The starting design is a 126-residue nanobody modelled against a UPF0033 domain-containing protein from Actinomycetota, with its CDR3 loop lying along a strand of the target.

Target sequence: MTDAPTGREVAVEVDASGMSCPMPVIELAKAVEGVAVGQIVRLLATDPAAKVDVPVWCRMQRQELTGQVERDRVWHFEVRRAH

Starting nanobody: EVQLLESGGGEVQPGGSLRLSCAASGFTFSDYLMSWYRQAPGKQREWVSTIRSDHRAYYAESVKGRFTISRDNAKNTLYLQMSSLRAEDTAVYYCAAGKPRGNYFVINDEGYVDYWGQGTLVTVKP

Structure prediction before any mutation:
Amino acid sequence: MTDAPTGREVAVEVDASGMSCPMPVIELAKAVEGVAVGQIVRLLATDPAAKVDVPVWCRMQRQELTGQVERDRVWHFEVRRAH
Amino acid sequence: EVQLLESGGGEVQPGGSLRLSCAASGFTFSDYLMSWYRQAPGKQREWVSTIRSDHRAYYAESVKGRFTISRDNAKNTLYLQMSSLRAEDTAVYYCAAGKPRGNYFVINDEGYVDYWGQGTLVTVKP
Repeated sequence: MTDAPTGREVAVEVDASGMSCPMPVIELAKAVEGVAVGQIVRLLATDPAAKVDVPVWCRMQRQELTGQVERDRVWHFEVRRAH
Repeated sequence: EVQLLESGGGEVQPGGSLRLSCAASGFTFSDYLMSWYRQAPGKQREWVSTIRSDHRAYYAESVKGRFTISRDNAKNTLYLQMSSLRAEDTAVYYCAAGKPRGNYFVINDEGYVDYWGQGTLVTVKP
């Protein structure tokens, strides 16, 4: 085996459902600071502003947005702490 | 009195399957994240899998695709279906329960585990 498995495990899930802008991004930022570099935070949000705010936050803070999907009217964002 | 009682461990050949169970009592099962951890001889205990009360599941990379965690909230029982077993899966497997911290769900840090089972041994023959 020439490749080691990469860590793609979610370390913390933060439920920001029902929170309005800017609270989901604030909760995301707190959680990302609390995990190790390379670990993933999953954020749950229902405010549609999060669809814009989370990618913008990731770009501005140079963190990696590794996925986003909507399930049952809840947006699921996966963010890897890059630094 | 809180109890977590694991069962289903045993010997199996490589490539084989086992199903572990953990019967829980003494706490409100549906309030807790339920997890499996394992400890091989001479190694530190490591996280295997976690499941939320809404059945959202998380897996260590080393077991993803081979193990399936599930829970029956009506029977207060946690399960681990293990397949494609390998020698490196040999370990004592522990049932663990941890209560969420508000809206934060800590998935894979044993420092947040409130209750542990006694463990069940899984041996995959060489």

Numbering runs sequentially along each chain, not by an antibody scheme. All structures and binding outcomes here are computed predictions, not measurements.

In CDR3, Asn103, Phe105 and Ile107 pair backbone to backbone with target Asp15, Glu13 and Ala11, while Tyr104 rests on target Val14 and Ala31. From CDR2, Arg52 and Arg56 form salt bridges with target Glu13, and Tyr58 hydrogen-bonds to it. Framework residues Trp47 and Glu61 meet target Glu9. Each variant is made from, and compared with, the best design so far: the incumbent.

## Alanine at 108

Can anyone tell me whether Asn108Ala improves affinity? No, predicted affinity drops. Binder Asn108 only grazes target Glu9, Val10 and Ala11, yet the alanine variant has no reliable placement. Such light contacts do not explain the loss. The starting design remains the incumbent.

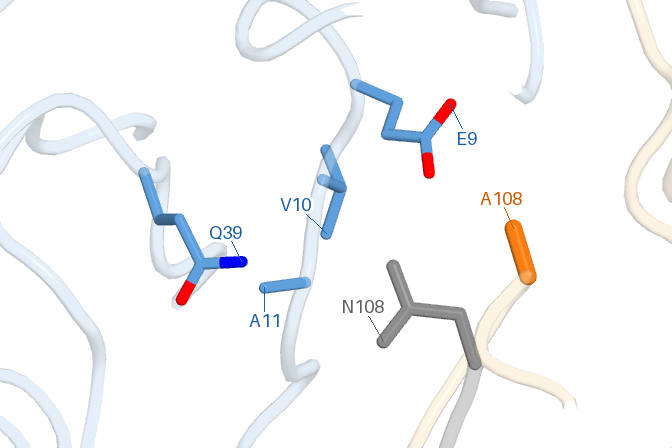
Asn108Ala, with the old side chain gray, the new one orange, and target Glu9, Val10, Ala11 and Gln39 blue. Throughout, dashed lines are the polar contacts of just the one model drawn; a bond that most other predictions lack is treated as absent in the text.

## Leucine at 103

Is binding lower or higher after Asn103Leu? Lower, by prediction. Besides pairing its backbone with target Asp15, binder Asn103 hydrogen-bonds to that residue's main chain and to target Glu27. Leucine is similar in size but lacks the amide, which may be the cost, although its position is uncertain. Asparagine stays.

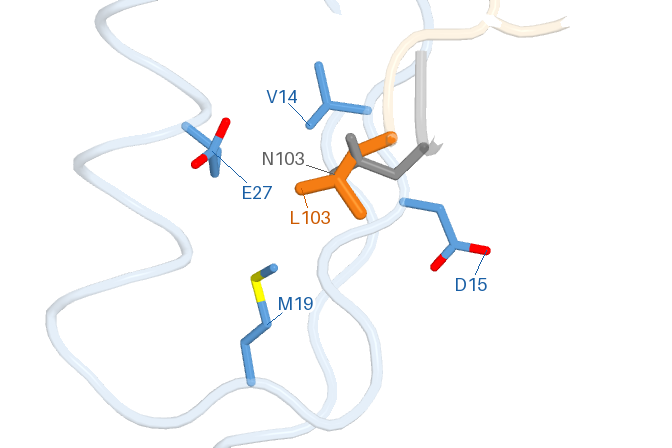
Asn103Leu beside target Val14, Asp15, Met19 and Glu27.

## Positions 58 and 106

Is Tyr58Asn/Val106Ile harmful or helpful? Harmful to modelled binding, apparently. Binder Tyr58 hydrogen-bonds to target Glu13, whereas binder Val106 hardly reaches target Ala11. A shorter asparagine might fall short of the glutamate, but the variant has no dependable structure, and neither substitution can be blamed alone. Both are set aside.

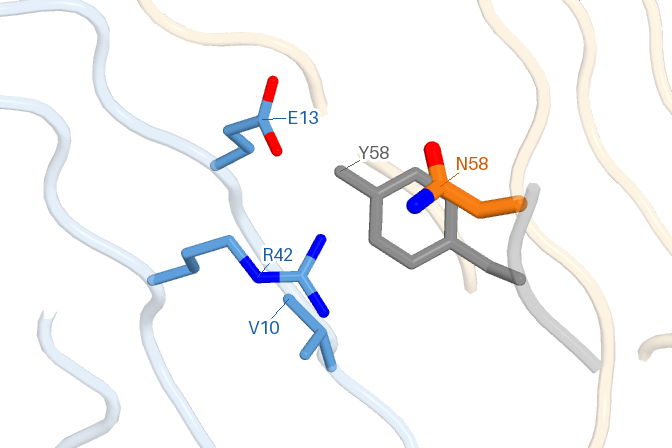
Tyr58Asn near target Val10, Glu13 and Arg42.

## Glutamine at 103

Is the Asn103Gln variant worth pursuing? No, it is predicted to bind far worse. Glutamine keeps the amide but carries it one carbon farther out, and no convincing bound arrangement emerges. The hydrogen bonds to target Asp15 and Glu27 plausibly depend on asparagine's reach, so matching its chemistry is not enough. The incumbent stands.

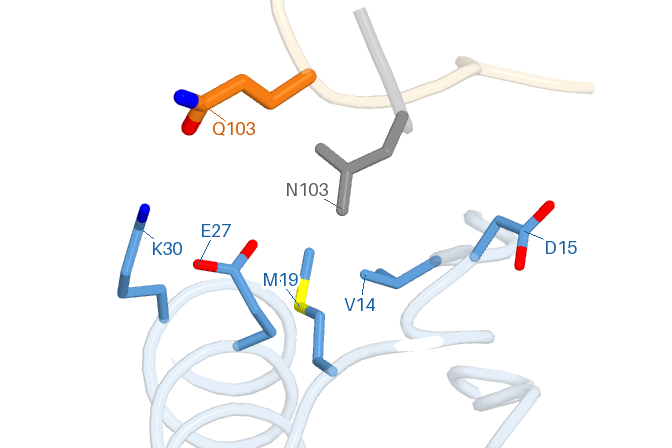
Asn103Gln laid onto the incumbent's pose, with target Asp15, Met19, Glu27 and Lys30.

## Lysine at 107

Could Ile107Lys boost binding? No, it is expected to reduce it sharply. Binder Ile107 lies against target Val10 and Ala11 and pairs with the latter's backbone. The lysine variant cannot be placed with confidence; a flexible, charged side chain probably suits this nonpolar patch poorly. Isoleucine is retained.

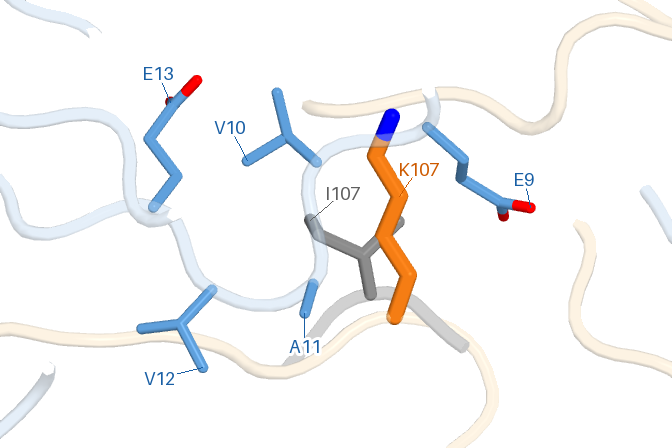
Ile107Lys alongside target Glu9 through Glu13.

## Positions 103 and 106

What is the verdict on Asn103Gln/Val106Ile? Strongly detrimental, in the prediction. The binder's bonds to target Asp15 and Glu27 are again at stake, and the complex is again uncertain. Since Asn103Gln alone does large damage, it is the likely cause, and Val106Ile fails to rescue it. Neither is kept.

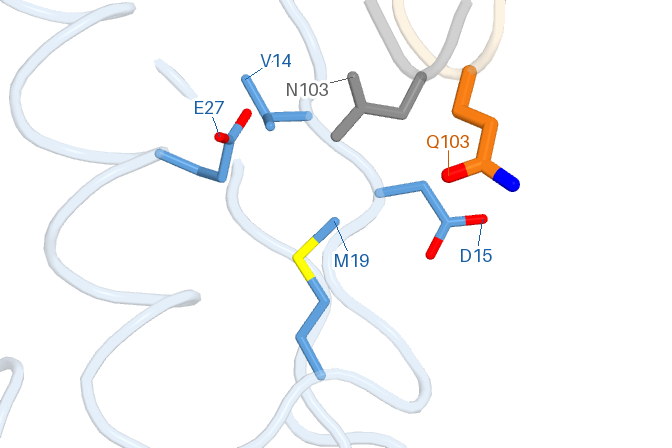
Asn103Gln from the paired variant, overlaid on the incumbent's pose near target Val14, Asp15, Met19 and Glu27.

## Threonine at 105

Would you say that Phe105Thr improves affinity? Yes, predicted affinity improves greatly. Threonine gives up the ring's packing against target Glu13 but preserves the backbone hydrogen bond. Elsewhere, binder Ile107 gains contact with target Val12 and Glu13, and binder Tyr58 with target Arg42.

Threonine branches at its beta carbon, a shape that favors extended strands. That preference, together with its smaller bulk, may let the loop settle more closely along the target. This variant becomes the incumbent.

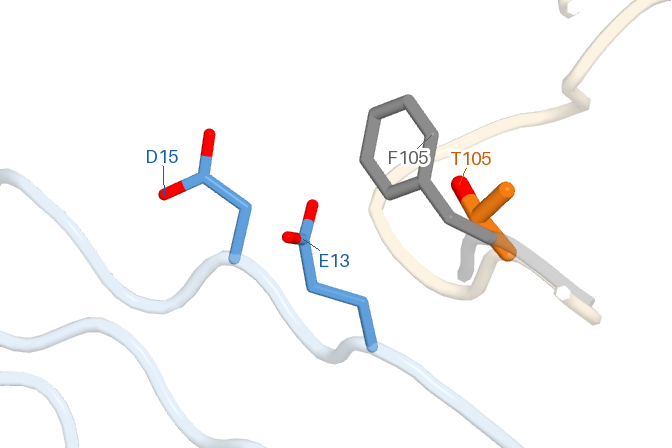
Phe105Thr opposite target Glu13 and Asp15.

## Positions 103 and 104

Does binding go down or up with Asn103Lys/Tyr104Phe? Far down, as modelled. In the incumbent, Asn103 bonds to target Asp15 and Glu27, and Tyr104 covers target Val12, Val14 and Ala31. Lysine might seem a good partner for those acids, yet no trustworthy placement results. Its length is suspect, given the glutamine result, but the substitutions are not separated here. The incumbent holds.

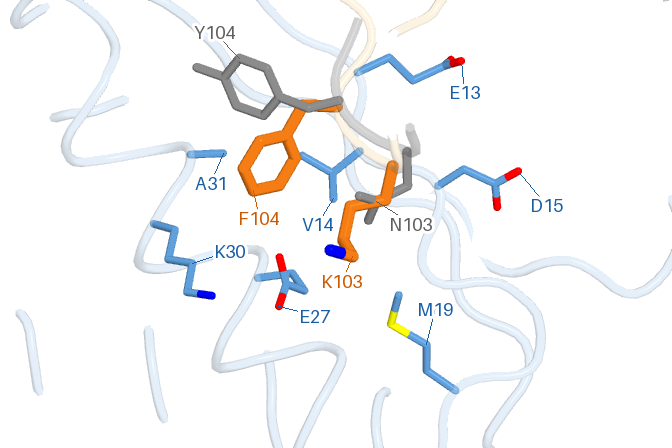
Asn103Lys/Tyr104Phe among target Val14, Asp15, Glu27, Lys30 and Ala31.

## Positions 106 and 109

Does Val106Ile/Asp109Ile hurt or help? It helps predicted binding a great deal. Binder Val106 only brushes target Ala11 and Val12, and binder Asp109 has no lasting contact. Now Ile106 nestles against target Val12, and Ile109 against target Ala11.

The neighbors adjust too. Binder Tyr104 gains a hydrogen bond to target Glu27, binder Tyr58 shifts its packing from target Val10 and Arg42 to Glu13, and binder Ile107 leaves that glutamate. Fuller burial of nonpolar surface is a reasonable explanation, with credit belonging to the pair. Both join Thr105 in the new incumbent.

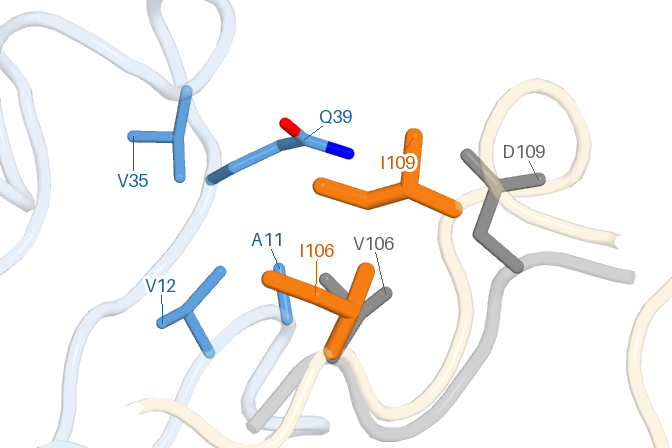
Val106Ile/Asp109Ile with target Ala11, Val12, Val35 and Gln39.

## Positions 56 and 103

Should we pursue Arg56Tyr/Asn103Gly? No, its computed binding is much worse. Tyrosine would relieve the like-charge encounter between binder Arg56 and target Arg42, but forfeits the salt bridge to target Glu13. Glycine removes the amide that reaches target Glu27 and may loosen the loop. Either could matter, and the bound geometry is unresolved. We keep the incumbent.

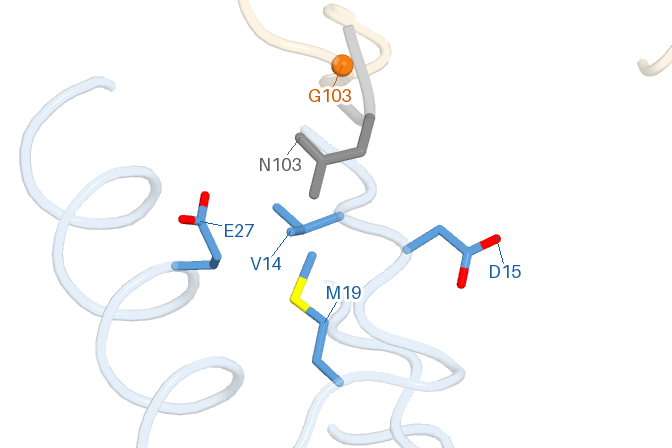
Asn103Gly facing target Val14, Asp15, Met19 and Glu27.

## Positions 105 and 108

Might Thr105Tyr/Asn108Thr strengthen binding? No, the prediction is a large decline. Binder Tyr105 still pairs with the backbone of target Glu13. The incumbent's Asn108 by now hydrogen-bonds to the backbone of target Val10 and touches Ala11; threonine keeps the touch but trades that bond for backbone pairing with Ala11. Binder Ile107 also loses contact with target Val10. The returning aromatic ring, the rearranged bonding, or both may be responsible. Neither substitution goes forward.

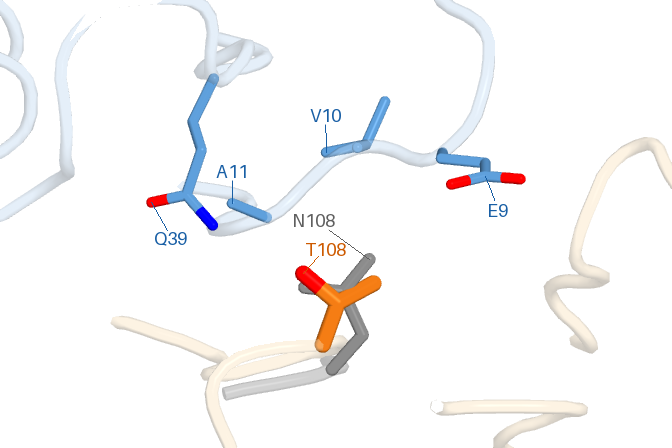
Asn108Thr next to target Glu9, Val10, Ala11 and Gln39.

## Positions 103 and 105

Your verdict on Asn103Ile/Thr105Ile? Neutral: predicted binding is about the same. Both isoleucines maintain the backbone pairing, with target Asp15 and Glu13 respectively. Binder Ile103 loses the amide's hydrogen bonds but leans on target Val14, Met19 and Glu27.

Packing may therefore stand in for polar bonds here. Isoleucine is beta-branched, unlike leucine, which could explain their different fortunes, though the surrounding design has changed and the two substitutions might offset each other. The incumbent keeps its place.

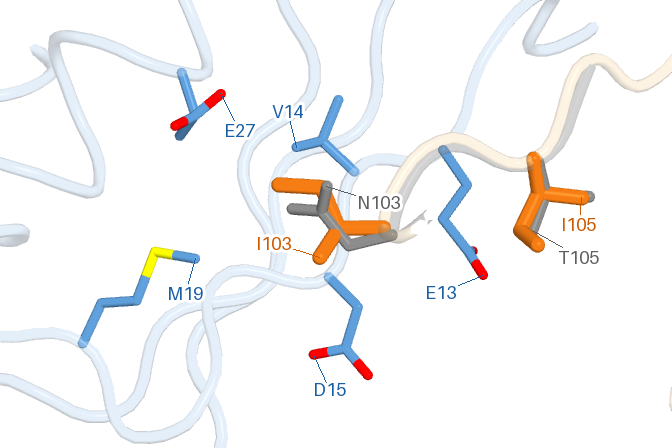
Asn103Ile/Thr105Ile against target Glu13, Val14, Asp15, Met19 and Glu27.

## Valine at 108

Who can tell me whether Asn108Val improves affinity? It does not; modelled affinity falls steeply. Valine's side chain cannot supply asparagine's hydrogen bond to the backbone of target Val10, and the variant finds no well-defined seat. Made alone, this substitution suggests that the amide matters even beside nonpolar target residues. Binder Asn108 remains.

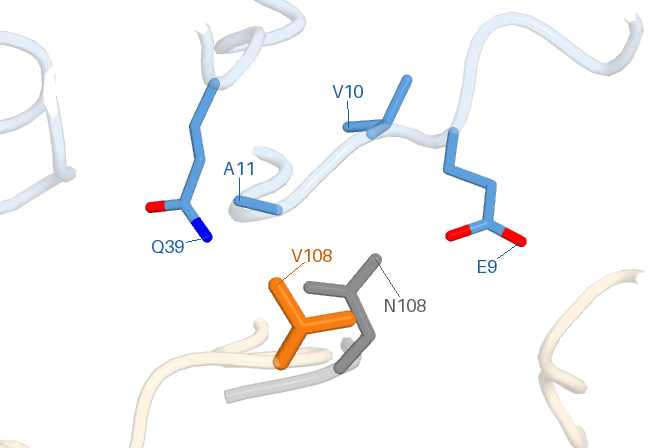
Asn108Val by target Glu9, Val10, Ala11 and Gln39.

## Arginine at 105

Is binding weaker or stronger after Thr105Arg? Weaker, the prediction says. Arginine keeps the backbone bond to target Glu13 and adds packing and a salt bridge there. However, binder Arg56 loses its own bridge to that glutamate, and binder Ile107 slips off target Val10. The new charge seems to compete for a partner already well served. Threonine stays.

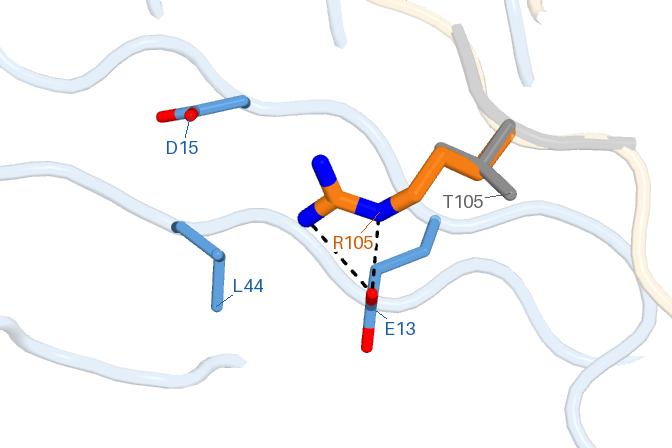
Thr105Arg near target Glu13, Asp15 and Leu44.

## Positions 56 and 108

Is Arg56Tyr/Asn108Leu a help or a hindrance? A severe hindrance to predicted binding. The binder gives up the side chains that bridge to target Glu13 and bond to the backbone of target Val10, and its placement becomes doubtful. This fits the other losses at binder position 108, but Arg56Tyr is not tested alone, so its share is unknown. The incumbent is unchanged.

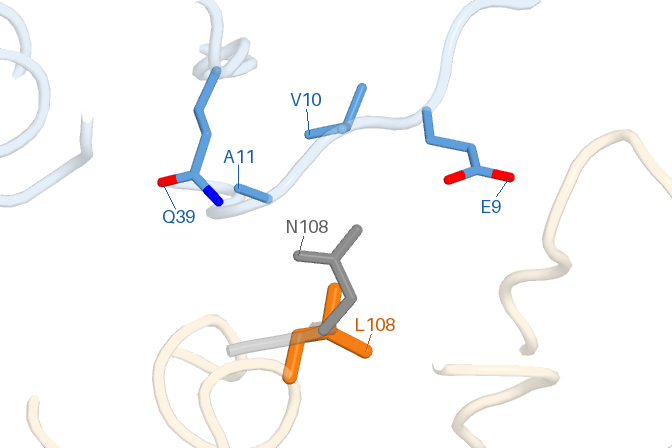
Asn108Leu superimposed on the incumbent's pose, with target Glu9, Val10, Ala11 and Gln39.

## Positions 98 and 104

Is Gly98Thr/Tyr104Phe worth taking up? Yes, it is predicted to bind better. Binder Tyr104 contacts target Val12, Val14, Glu27 and Ala31, hydrogen-bonding to the glutamate's side chain and backbone. Phenylalanine sheds those bonds and sits against target Val14, Lys30 and Ala31, suggesting that a plain ring suffices between strand and helix. Binder position 98 makes no persistent target contact before or after, but might shape the loop, so the credit cannot be divided. Both are carried forward.

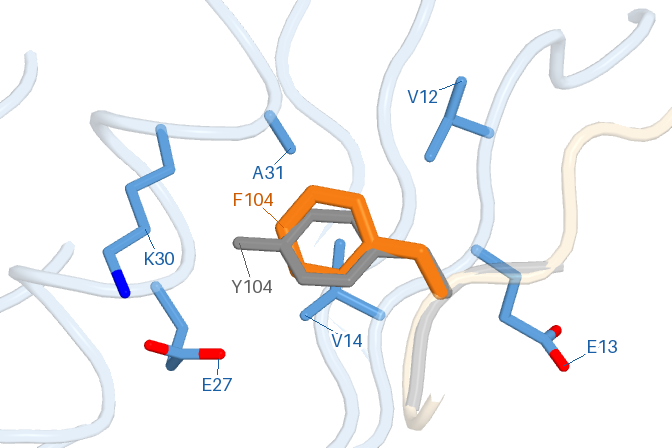
Tyr104Phe amid target Val12, Val14, Glu27, Lys30 and Ala31.

## What the target wants

The best design overall is Gly98Thr/Tyr104Phe/Phe105Thr/Val106Ile/Asp109Ile. Its interface is confidently modelled, and it is predicted to bind far better than the start.

Final sequence: EVQLLESGGGEVQPGGSLRLSCAASGFTFSDYLMSWYRQAPGKQREWVSTIRSDHRAYYAESVKGRFTISRDNAKNTLYLQMSSLRAEDTAVYYCAATKPRGNFTIINIEGYVDYWGQGTLVTVKP

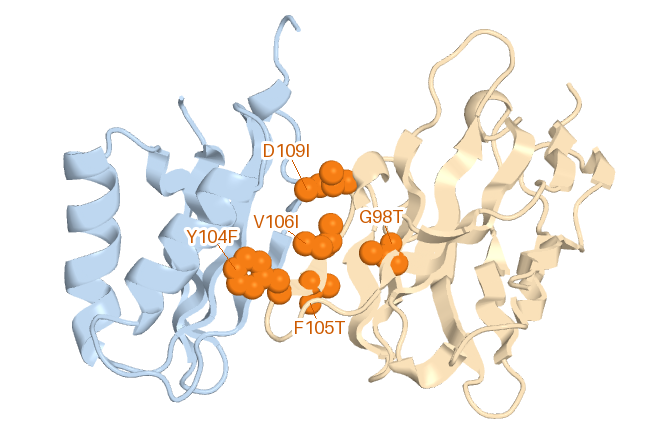
The final complex, with the target pale blue, the binder pale orange, and side chains that differ from the start as orange spheres.

The predictions favor a CDR3 that pairs like a strand, through binder positions 103, 105 and 107, with target Asp15, Glu13 and Ala11. Asparagine suits 103 and compact, beta-branched threonine suits 105, though isoleucines at both are tolerated together. The favored binder has phenylalanine at 104, isoleucines at 106, 107 and 109 covering target Val10 through Val12, and asparagine at 108 bonding to the target backbone. Its Arg52, Arg56 and Tyr58 supply charged and polar partners for target Glu13.

On the binder, the predictions discourage leucine or glutamine at 103, an aromatic ring or arginine at 105, lysine at 107, and replacing Asn108. They also lean against disturbing Arg56 or Tyr58, although that evidence comes only from paired substitutions.